A minibinder for bacterial tRNA pseudouridine synthase A

The starting design is an 87-residue minibinder in which two helices are joined by a loop rich in glycine and aspartate. Its second helix lies across the target, bacterial tRNA pseudouridine synthase A, while the loop reaches into a neighboring patch of mostly basic residues. The target is an enzyme that converts uridine to pseudouridine in tRNA.

Target sequence: MIKNYKIVLQYDGSRYDGWQKQGNTGNTIQGKLEGILLKLTGRPVEVHGSGRTDAGVHALAQTANFHADTGMTEDQIRAYFNQYLPEDIAVLSVEKVPDKFHSRLNAVQKTYLYRIEMGPKKDVFERKYCYGLGKQLSADRMKEAAACVLGEHDFKSFCGNKKMKKSTVKTISDITIEKEGTKLLIRYTGNGFLYHMVRILTGTLIEIGLEERSPQEMKEILLKLDRQAAGFTAPPEGLFLERVMYEDRE

Starting binder sequence: QSLEEELEELFEEFLEKVPQLFPDFIEEVEEVIEENADDGGGGDGGDDDLSAEEEIAIIVEYFFYFVLRQVQIYEEKVKEAEEKARQ

Modelled complex:
């Protein structure tokens, strides 16, 4: 019987062209999952992700779903994925879900983590999993600036797509900025994010944390509705999709 | 009850269930159209955004899966009835 399966997976994005399969380019997370499902079922199966991660961006807990008739238990499906997936992608869980569940449409919140190395020494073993800035950041200035973008706003200044015709209004419910050893960790929680939005927000916060811009400029940037007003696009290697939240169902 | 009578009842049950899927499908498509009436067309969505075309494609895909589910239920019930009658 055909069933709807929700999966949670983690991946190192370093060697992939992002989540989303595009045209004939198949070196994507979605492409690897769909290739395995074709092998398992003998039929094309579409995998729906909760969101598209850019090329080089990682995930601690990406959520996806698909409809398939596998004849297997949830544990057997998980084991099958992990047997054939490359070593840098792993399925953490498989769960049968209601037929109408969609990993993107039913998501209520997402959390992204951005990791910055501030220390002067290279972190050789984590270099693929943080942005090696090598400069100290004023967390207090960055927190002051971050407060300006909490809530519902038009985030057009932080959208990497100049041709965006749909609404650029989003809600950021929380931004935390914490030191962990020589690293700075920034977490963004919101209802959805625009193309490159987290990376542009991070680049702008970095410029403020380097004291190149004042914290008050963050609100001015937000109101300009112009990508050129915002900071640089922070590198993808520091960015992780950390968590996707759904409403509990009975 | 004969096998023929049981198979006829199963087919009639199937024919009742498939049309029940249409009101939700139609409503979902109409909601996407209404929500996007003033958008001026699709754009390249952000990381989390879907175009109206992408949303409708998902609704259509899910509708086909729901119909396929009903076909599989019907086929299983027919197979069970045929095996029972053979015993």
């Amino acid at each position: 019987m055909i069933k709807n399966y929700k999966i949670v997976l983690q991946y190192d994005g370093s060697r992939y062209d992002g989540w989303q399969k595009q045209g004939n380019t198949g070196n994507t997370i979605q492409g690897k999952l769909e290739g395995i499902l074709l092998k398992l079922t003998g039929r094309p199966v579409e995998v729906h992700g909760s969101g598209r991660t850019d090329a080089g961006v990682h995930a601690l807990a990406q959520t996806a779903n698909f409809h398939a008739d596998t004849g297997m238990t949830e544990d057997q499906i998980r084991a099958y994925f992990n047997q054939y997936l490359p070593e840098d992608i792993a399925v953490l869980s498989v769960e049968k879900v209601p037929d109408k569940f969609h990993s993107r449409l039913n998501a209520v919140q997402k959390t992204y983590l951005y990791r910055i190395e501030m220390g002067p020494k290279k972190d050789v073993f984590e270099r693929k999993y943080c942005y090696g800035l090598g400069k100290q950041l004023s967390a207090d200035r960055m927190k002051e600036a971050a407060a300006c973008v909490l809530g519902e706003h038009d985030f057009k200044s932080f959208c990497g797509n100049k041709k965006m015709k749909k609404s650029t209004v989003k809600t950021i419910s929380d931004i935390t900025i914490e030191k962990e050893g020589t690293k700075l960790l920034i977490r963004y929680t919101g209802n959805g994010f625009l193309y490159h939005m987290v990376r542009i927000l991070t680049g702008t916060l970095i410029e403020i944390g380097l004291e190149e811009r004042s914290p008050q400029e963050m609100k001015e940037i937000l109101l300009k509705l112009d990508r050129q007003a915002a900071g640089f696009t922070a590198p993808p290697e520091g960015l992780f999709l950390e968590r996707v939240m759904y409403e509990d169902r009975e | 009850q004969s096998l023929e009578e049981e198979l006829e009842e199963l087919f009639e049950e199937f024919l009742e269930k498939v049309p029940q899927l249409f009101p939700d499908f139609i409503e979902e498509v109409e909601e996407v159209i209404e929500e996007n009436a003033d958008d001026g067309g699709g754009g390249d969505g952000g990381d989390d955004d879907l175009s109206a075309e992408e949303e409708i494609a998902i609704i259509v895909e899910y509708f086909f899966y729901f119909v396929l589910r009903q076909v599989q239920i019907y086929e299983e019930k027919v197979k069970e009835a045929e095996e029972k009658a053979r015993q």

All structures and binding outcomes here are computed predictions, and none comes from an experiment.

Along the second helix, binder E54 pairs with target R52, binder I58 and Y62 rest against target H102, and the stretch from binder Y65 to I73 covers target M1, I2, H67, D99 and K100. In the loop, binder D48 and D49 form salt bridges with target K110 and K170, respectively. The first helix makes polar contacts with target K100 and K166. Each variant is built on the best design so far, called the incumbent, and compared with it.

The predicted interaction between the target and the E54→R variant suffers badly. Binder E54, near the start of the second helix, forms a salt bridge with target R52, and with arginine in its place the binder cannot be placed reliably on the target. There are no new contacts to inspect, but a reasonable inference is that a long, positive side chain is unwelcome next to another arginine. The starting design remains the incumbent.

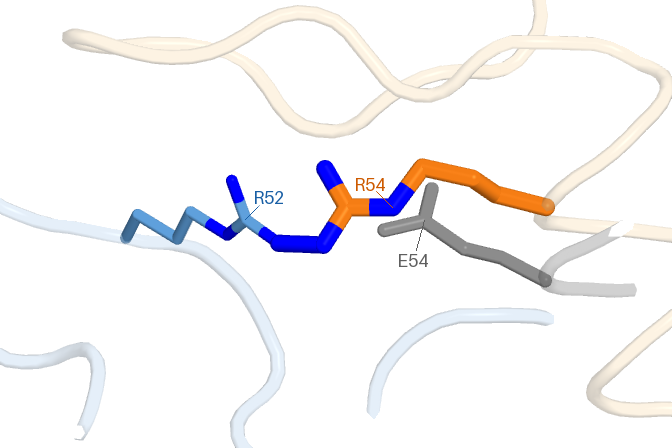
Binder substitution E54→R beside target R52, with the old side chain in gray, the new one in orange and the target in blue. Here and below, any dashes link polar atoms that lie close in one sampled model; the text goes by what most predictions agree on, which may be fewer bonds.

When R69→K is introduced, the modelled complex is tighter. The original arginine, on the second helix, lies against target M1, hydrogen-bonds to the backbone of target I2 and pairs with target D99. Lysine keeps the salt bridge and gives up the hydrogen bond, settling against M1, I2 and D99, while binder L68 loses its packing with I2. The slimmer lysine may simply fit this corner better while supplying the same charge. The substitution is carried forward.

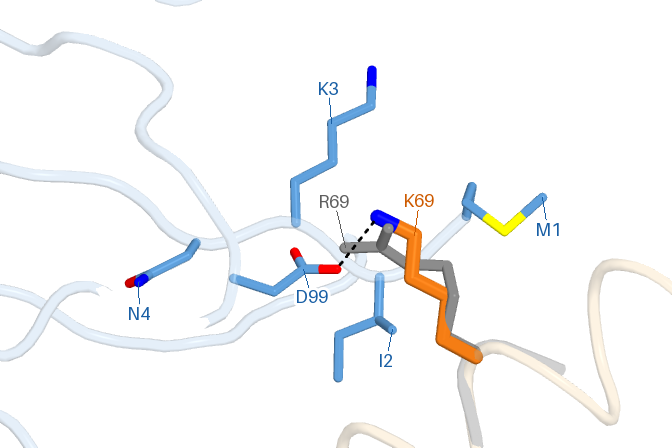
Binder R69→K among target M1, I2, K3, N4 and D99.

By the model's reckoning, the E61→K variant is a weaker binder than the incumbent. Binder E61, on the second helix, hydrogen-bonds to target H48 but sits near the like charge of target E46. Lysine turns that apparent repulsion into a salt bridge and loses the bond to H48. The histidine contact seems to be worth more than the new ion pair, so a nearby like charge is not sufficient reason to replace a residue. E61 stays.

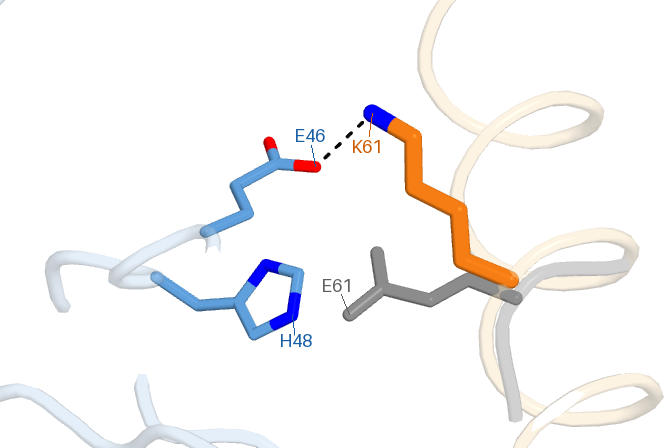
Binder E61→K with target E46 and H48.

G40→D/D47→G renders the binder more potent in its predicted binding. Both positions are in the loop. Binder G40 has no lasting contact, whereas aspartate there reaches target K165 for a salt bridge. Binder D47 makes a backbone hydrogen bond with target R52 and leans on target L194, but lies close to the negative target D54. Glycine removes that charge and, in this model, only brushes the site. Either the added attraction or the relieved repulsion could explain the gain, and both substitutions enter the incumbent.

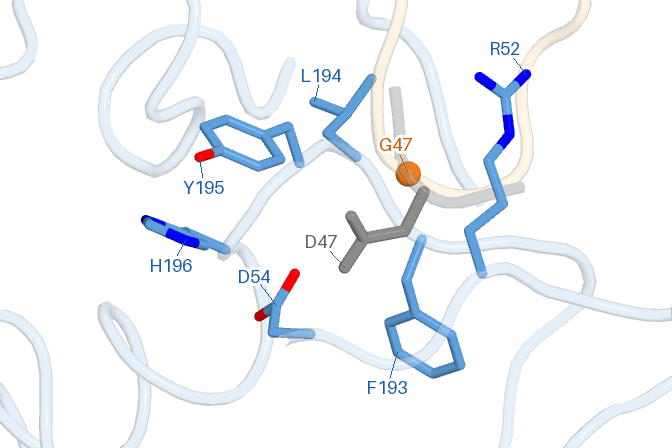
Binder D47→G amid target R52, D54, F193, L194 and Y195.

Consider E31→R/L68→E, which improves predicted binding. Position 31, on the first helix, has no persistent contact with either side chain. On the second helix, binder L68 only grazes target I2, while glutamate packs against it and adds a salt bridge to target R43. Elsewhere, the backbone of binder G43 gains a hydrogen bond to target N161, and binder E61 gains contacts with target E46 and H67. The new salt bridge is the most visible explanation, although a contribution from R31 cannot be excluded. Both substitutions are kept.

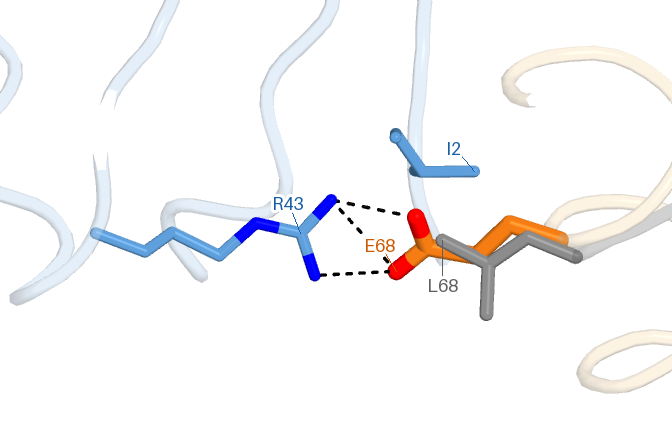
Binder L68→E next to target I2 and R43.

When you put G42→T/G47→R into the binder, predicted affinity for the target falls. Loop position 42 makes no stable contact before or after. In the incumbent, binder G47 holds target R52 through its backbone. Arginine retains a backbone bond there, pairs with target D54, hydrogen-bonds to target Y112 and lies against target F193. Yet binder D44 loses its hold on target K166, and binder G45 its bond to target N161. A large side chain at 47 may gain local contacts by displacing the rest of the loop, though threonine could also restrict the loop's shape. Neither is kept.

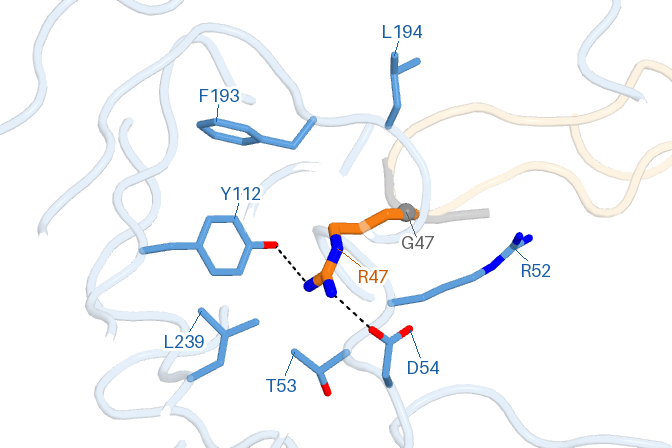
Binder G47→R with target R52, D54, Y112, F193 and L194.

The computed interaction suffers greatly in the L50→G/I58→Q variant. Binder L50, late in the loop, rests on target R104 and bonds through its backbone to target K166, while binder I58 on the second helix covers target H102. The variant yields no dependable bound structure. Removing nonpolar bulk on both sides of the junction between loop and helix plausibly unseats the binder, but the damage cannot be assigned to either position alone. The incumbent stands.

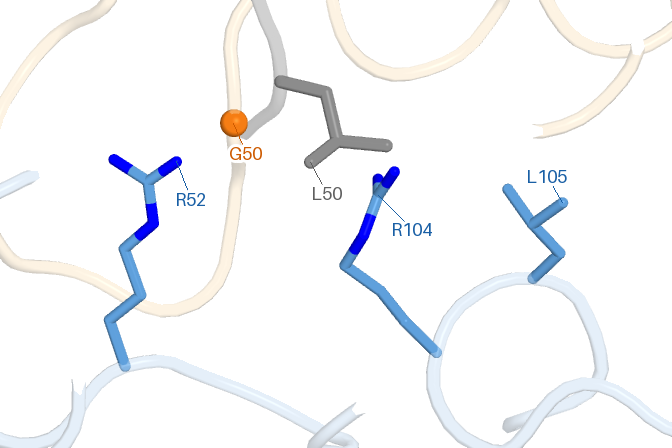
Binder L50→G near target R52, R104 and L105.

When N36→D/Q72→M is introduced, the complex is predicted to be much weaker. Binder N36, on the first helix, only skims target K166, and aspartate finds no regular partner. Binder Q72, on the second helix, hydrogen-bonds to target D69 and to the backbone of target I2. Methionine fills similar space against target M1, I2 and D69 but has no amide to make those bonds. Loop contacts from binder G43 and D44 also disappear. The missing amide is a likely cause, though the pairing prevents a firm verdict, and the variant is dropped.

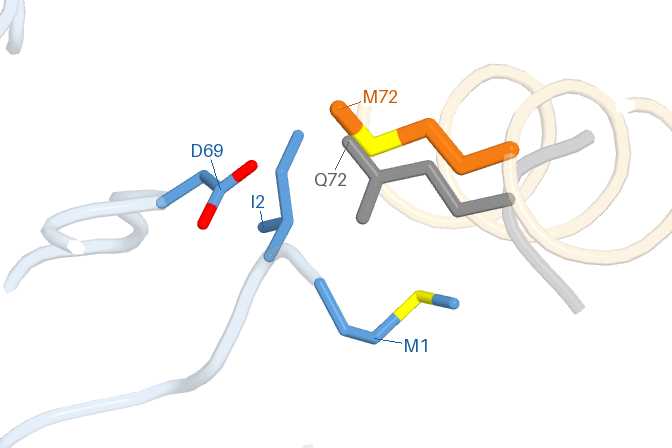
Binder Q72→M beside target M1, I2 and D69.

By the model's reckoning, the D44→N variant is about as good a binder as the incumbent. Binder D44 lies against target K165 and K166 and hydrogen-bonds to their backbone. Asparagine makes only a glancing contact with target N161, and the bonds from binder G43 and G45 to N161 are lost. That so much can change at no clear cost suggests that this stretch of loop contributes little net binding. The incumbent keeps D44.

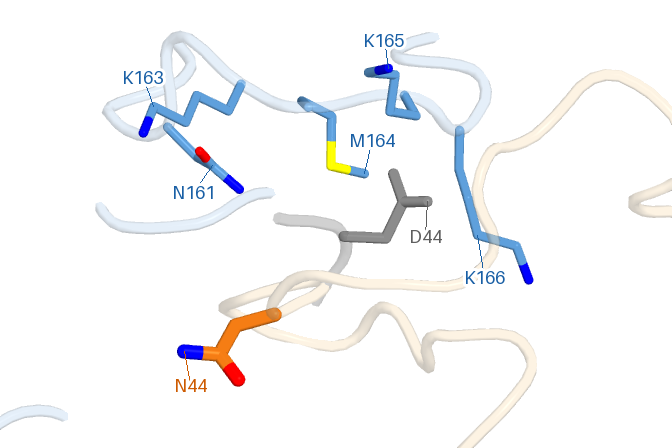
Binder D44→N with target N161, K165 and K166.

E76→Q leaves the binder's predicted potency about where it was. Binder E76, far along the second helix, has only a marginal contact with target M1, and glutamine has none that persists. The position appears to lie at the edge of the interface, where removing a charge matters little. The substitution is not adopted.

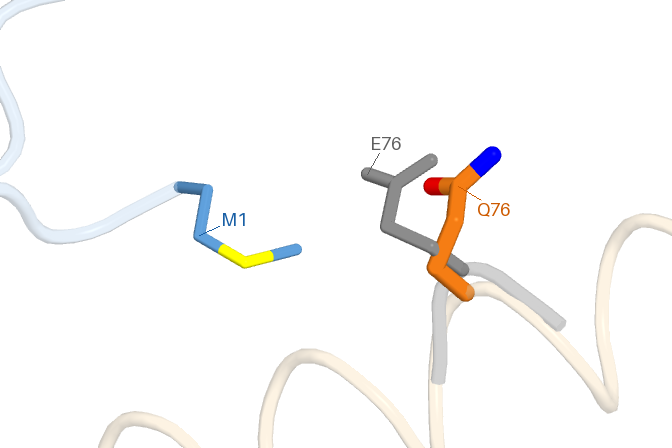
Binder E76→Q near target M1.

Consider I73→M, which tends to leave modelled binding alone. Isoleucine and methionine both sit against target M1 from the second helix. This contact probably asks for some nonpolar surface without demanding a particular shape. I73 is retained.

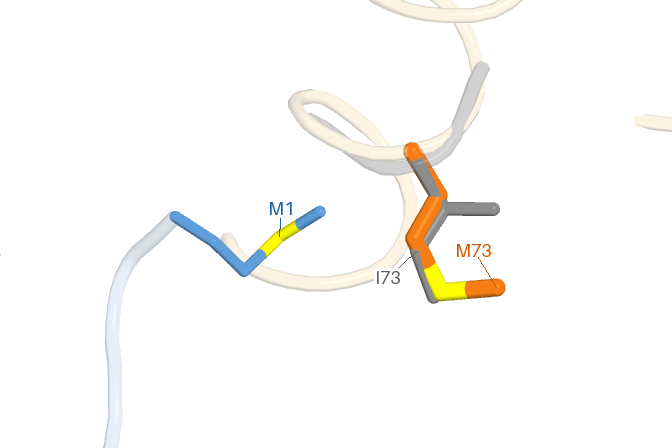
Binder I73→M with target M1.

When you put Y62→F/E68→S into the second helix, expected affinity falls. Binder Y62 nests among target H48, H67, K100, F101 and H102, with hydrogen bonds to target N65 and the backbone of F101. Phenylalanine preserves most of the packing but, lacking the hydroxyl, makes neither bond. Serine at 68 loses the salt bridge to target R43 and scarcely reaches target I2, and some loop contacts fade as well. Each substitution removes polar interactions, so either or both could be responsible. The incumbent is unchanged.

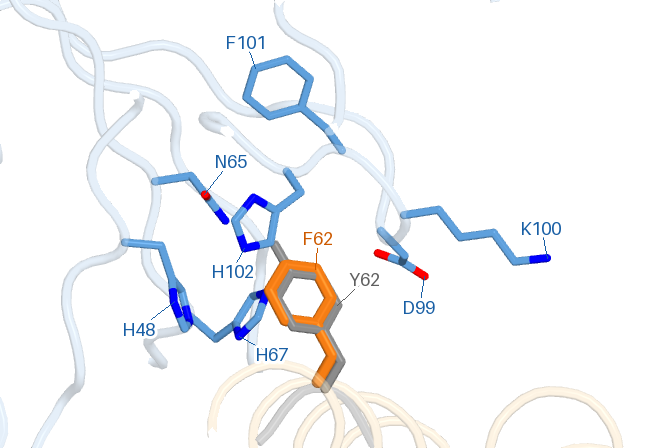
Binder Y62→F among target H48, N65, H67, F101 and H102.

For the G43→A/I58→L variant, the predicted interaction suffers severely. In the incumbent, the backbone of binder G43 bonds to target N161 and binder I58 lies on target H102. The variant has no trustworthy placement, so its contacts cannot explain the loss. Both substitutions look mild, but alanine disfavors backbone angles open to glycine, and leucine branches at a different carbon from isoleucine. Position 58 was also altered in L50→G/I58→Q, which casts suspicion on it without isolating it. The variant is set aside.

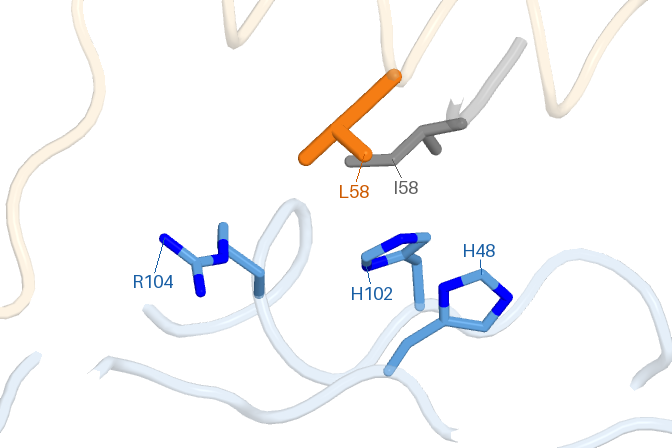
Binder I58→L beside target H48, H102 and R104.

When F66→R/K69→R is introduced, the modelled complex is weaker. The ring of binder F66, on the second helix, lies over target D99 and K100, whereas arginine there makes no sustained contact. Arginine at 69 recovers its bond to the backbone of target I2 and still pairs with D99, while binder Y65 loses touch with target N4. Arginine has already fared worse than lysine at 69, so the cost of losing the ring is uncertain. F66 and K69 stay.

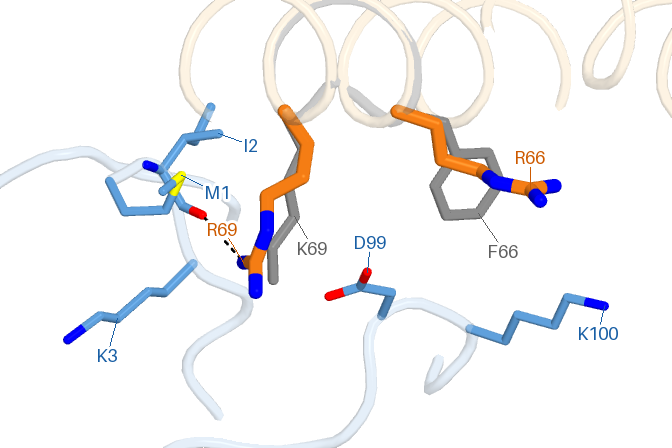
Binder F66→R/K69→R with target M1, I2, K3, D99 and K100.

By the model's reckoning, the D39→W/S51→W variant is a far weaker binder than the incumbent. Binder loop residues D39 and S51 lightly touch target K165 and K166, respectively, and with tryptophan at both no convincing complex emerges. Such faint contacts do not explain the loss. The large rings may crowd the target or prevent the loop from taking its bound shape. Neither is carried forward.

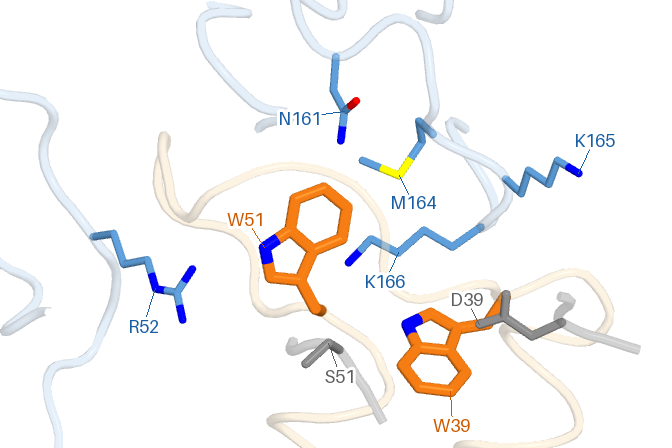
Binder D39→W/S51→W near target R52, N161, M164, K165 and K166.

E54→Q renders the binder neither clearly more nor less potent in the prediction. Glutamine gives up the salt bridge and barely reaches target R52. Binder D44 pairs with R52 instead, releasing the backbone of target K165 and K166, and binder G43 loses its bond to target N161. Read alongside E54→R, this suggests that arginine's charge or bulk did the harm, since the salt bridge itself can be spared, perhaps because the loop compensates. The incumbent keeps E54.

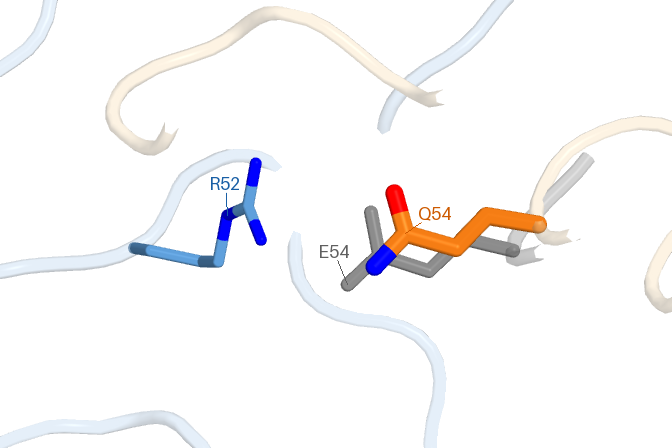
Binder E54→Q beside target R52.

Consider D44→W, which leaves predicted binding about the same. Tryptophan trades the aspartate's contacts with target K165 and K166 for packing against target N161, and binder G43 and G45 lose their backbone bonds to N161. As with asparagine, this part of the loop appears to have alternative arrangements of similar worth. D44 is retained.

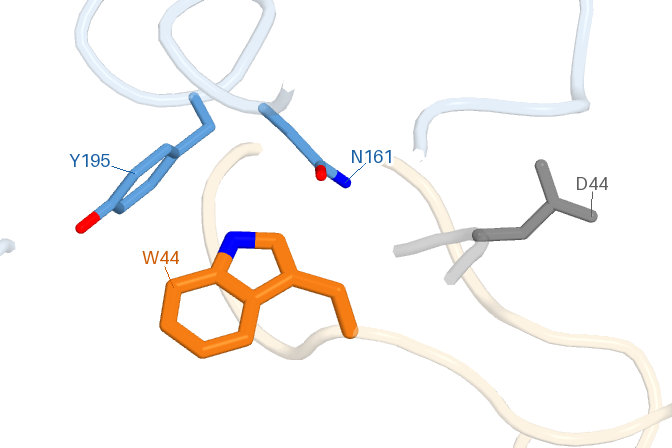
Binder D44→W with target N161 and Y195, the old binder overlaid on the new pose.

The best design overall carries E31→R/G40→D/D47→G/L68→E/R69→K. It is predicted to bind far better than the starting design, and its interface is modelled with confidence.

Final binder sequence: QSLEEELEELFEEFLEKVPQLFPDFIEEVERVIEENADDDGGGDGGGDDLSAEEEIAIIVEYFFYFVEKQVQIYEEKVKEAEEKARQ

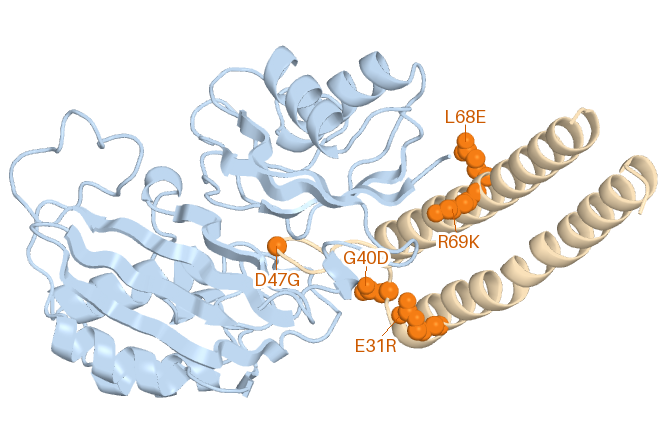
The whole final complex, with the target in pale blue, the binder in pale orange and the side chains that differ from the start as orange spheres.

The predictions favor a second helix that combines close packing with well-placed polar groups. Single substitutions support glutamate over lysine at binder position 61, facing target H48, and lysine over arginine at 69, facing target D99. Paired substitutions point, less certainly, to isoleucine at 58 against target H102, tyrosine at 62 for target N65 and F101, phenylalanine at 66 over target D99 and K100, glutamate at 68 for target R43, and glutamine at 72 for target I2 and D69. Position 54 accepts glutamate or glutamine.

In the loop, the predictions favor acidic side chains facing the target's lysines, with aspartate at binder position 40, glycine at 47 and leucine at 50, again on evidence from pairs. Binder D48 and D49, like Y65 on the helix, are well engaged in the model but were never varied. Positions 44, 73 and 76 tolerate the substitutions tried. The predictions argue against a positive side chain at 54 or 61 and, more tentatively, against removing the hydrogen-bonding groups at 62 and 72, reshaping 58, or adding bulk at loop positions 39, 42, 43, 47 and 51.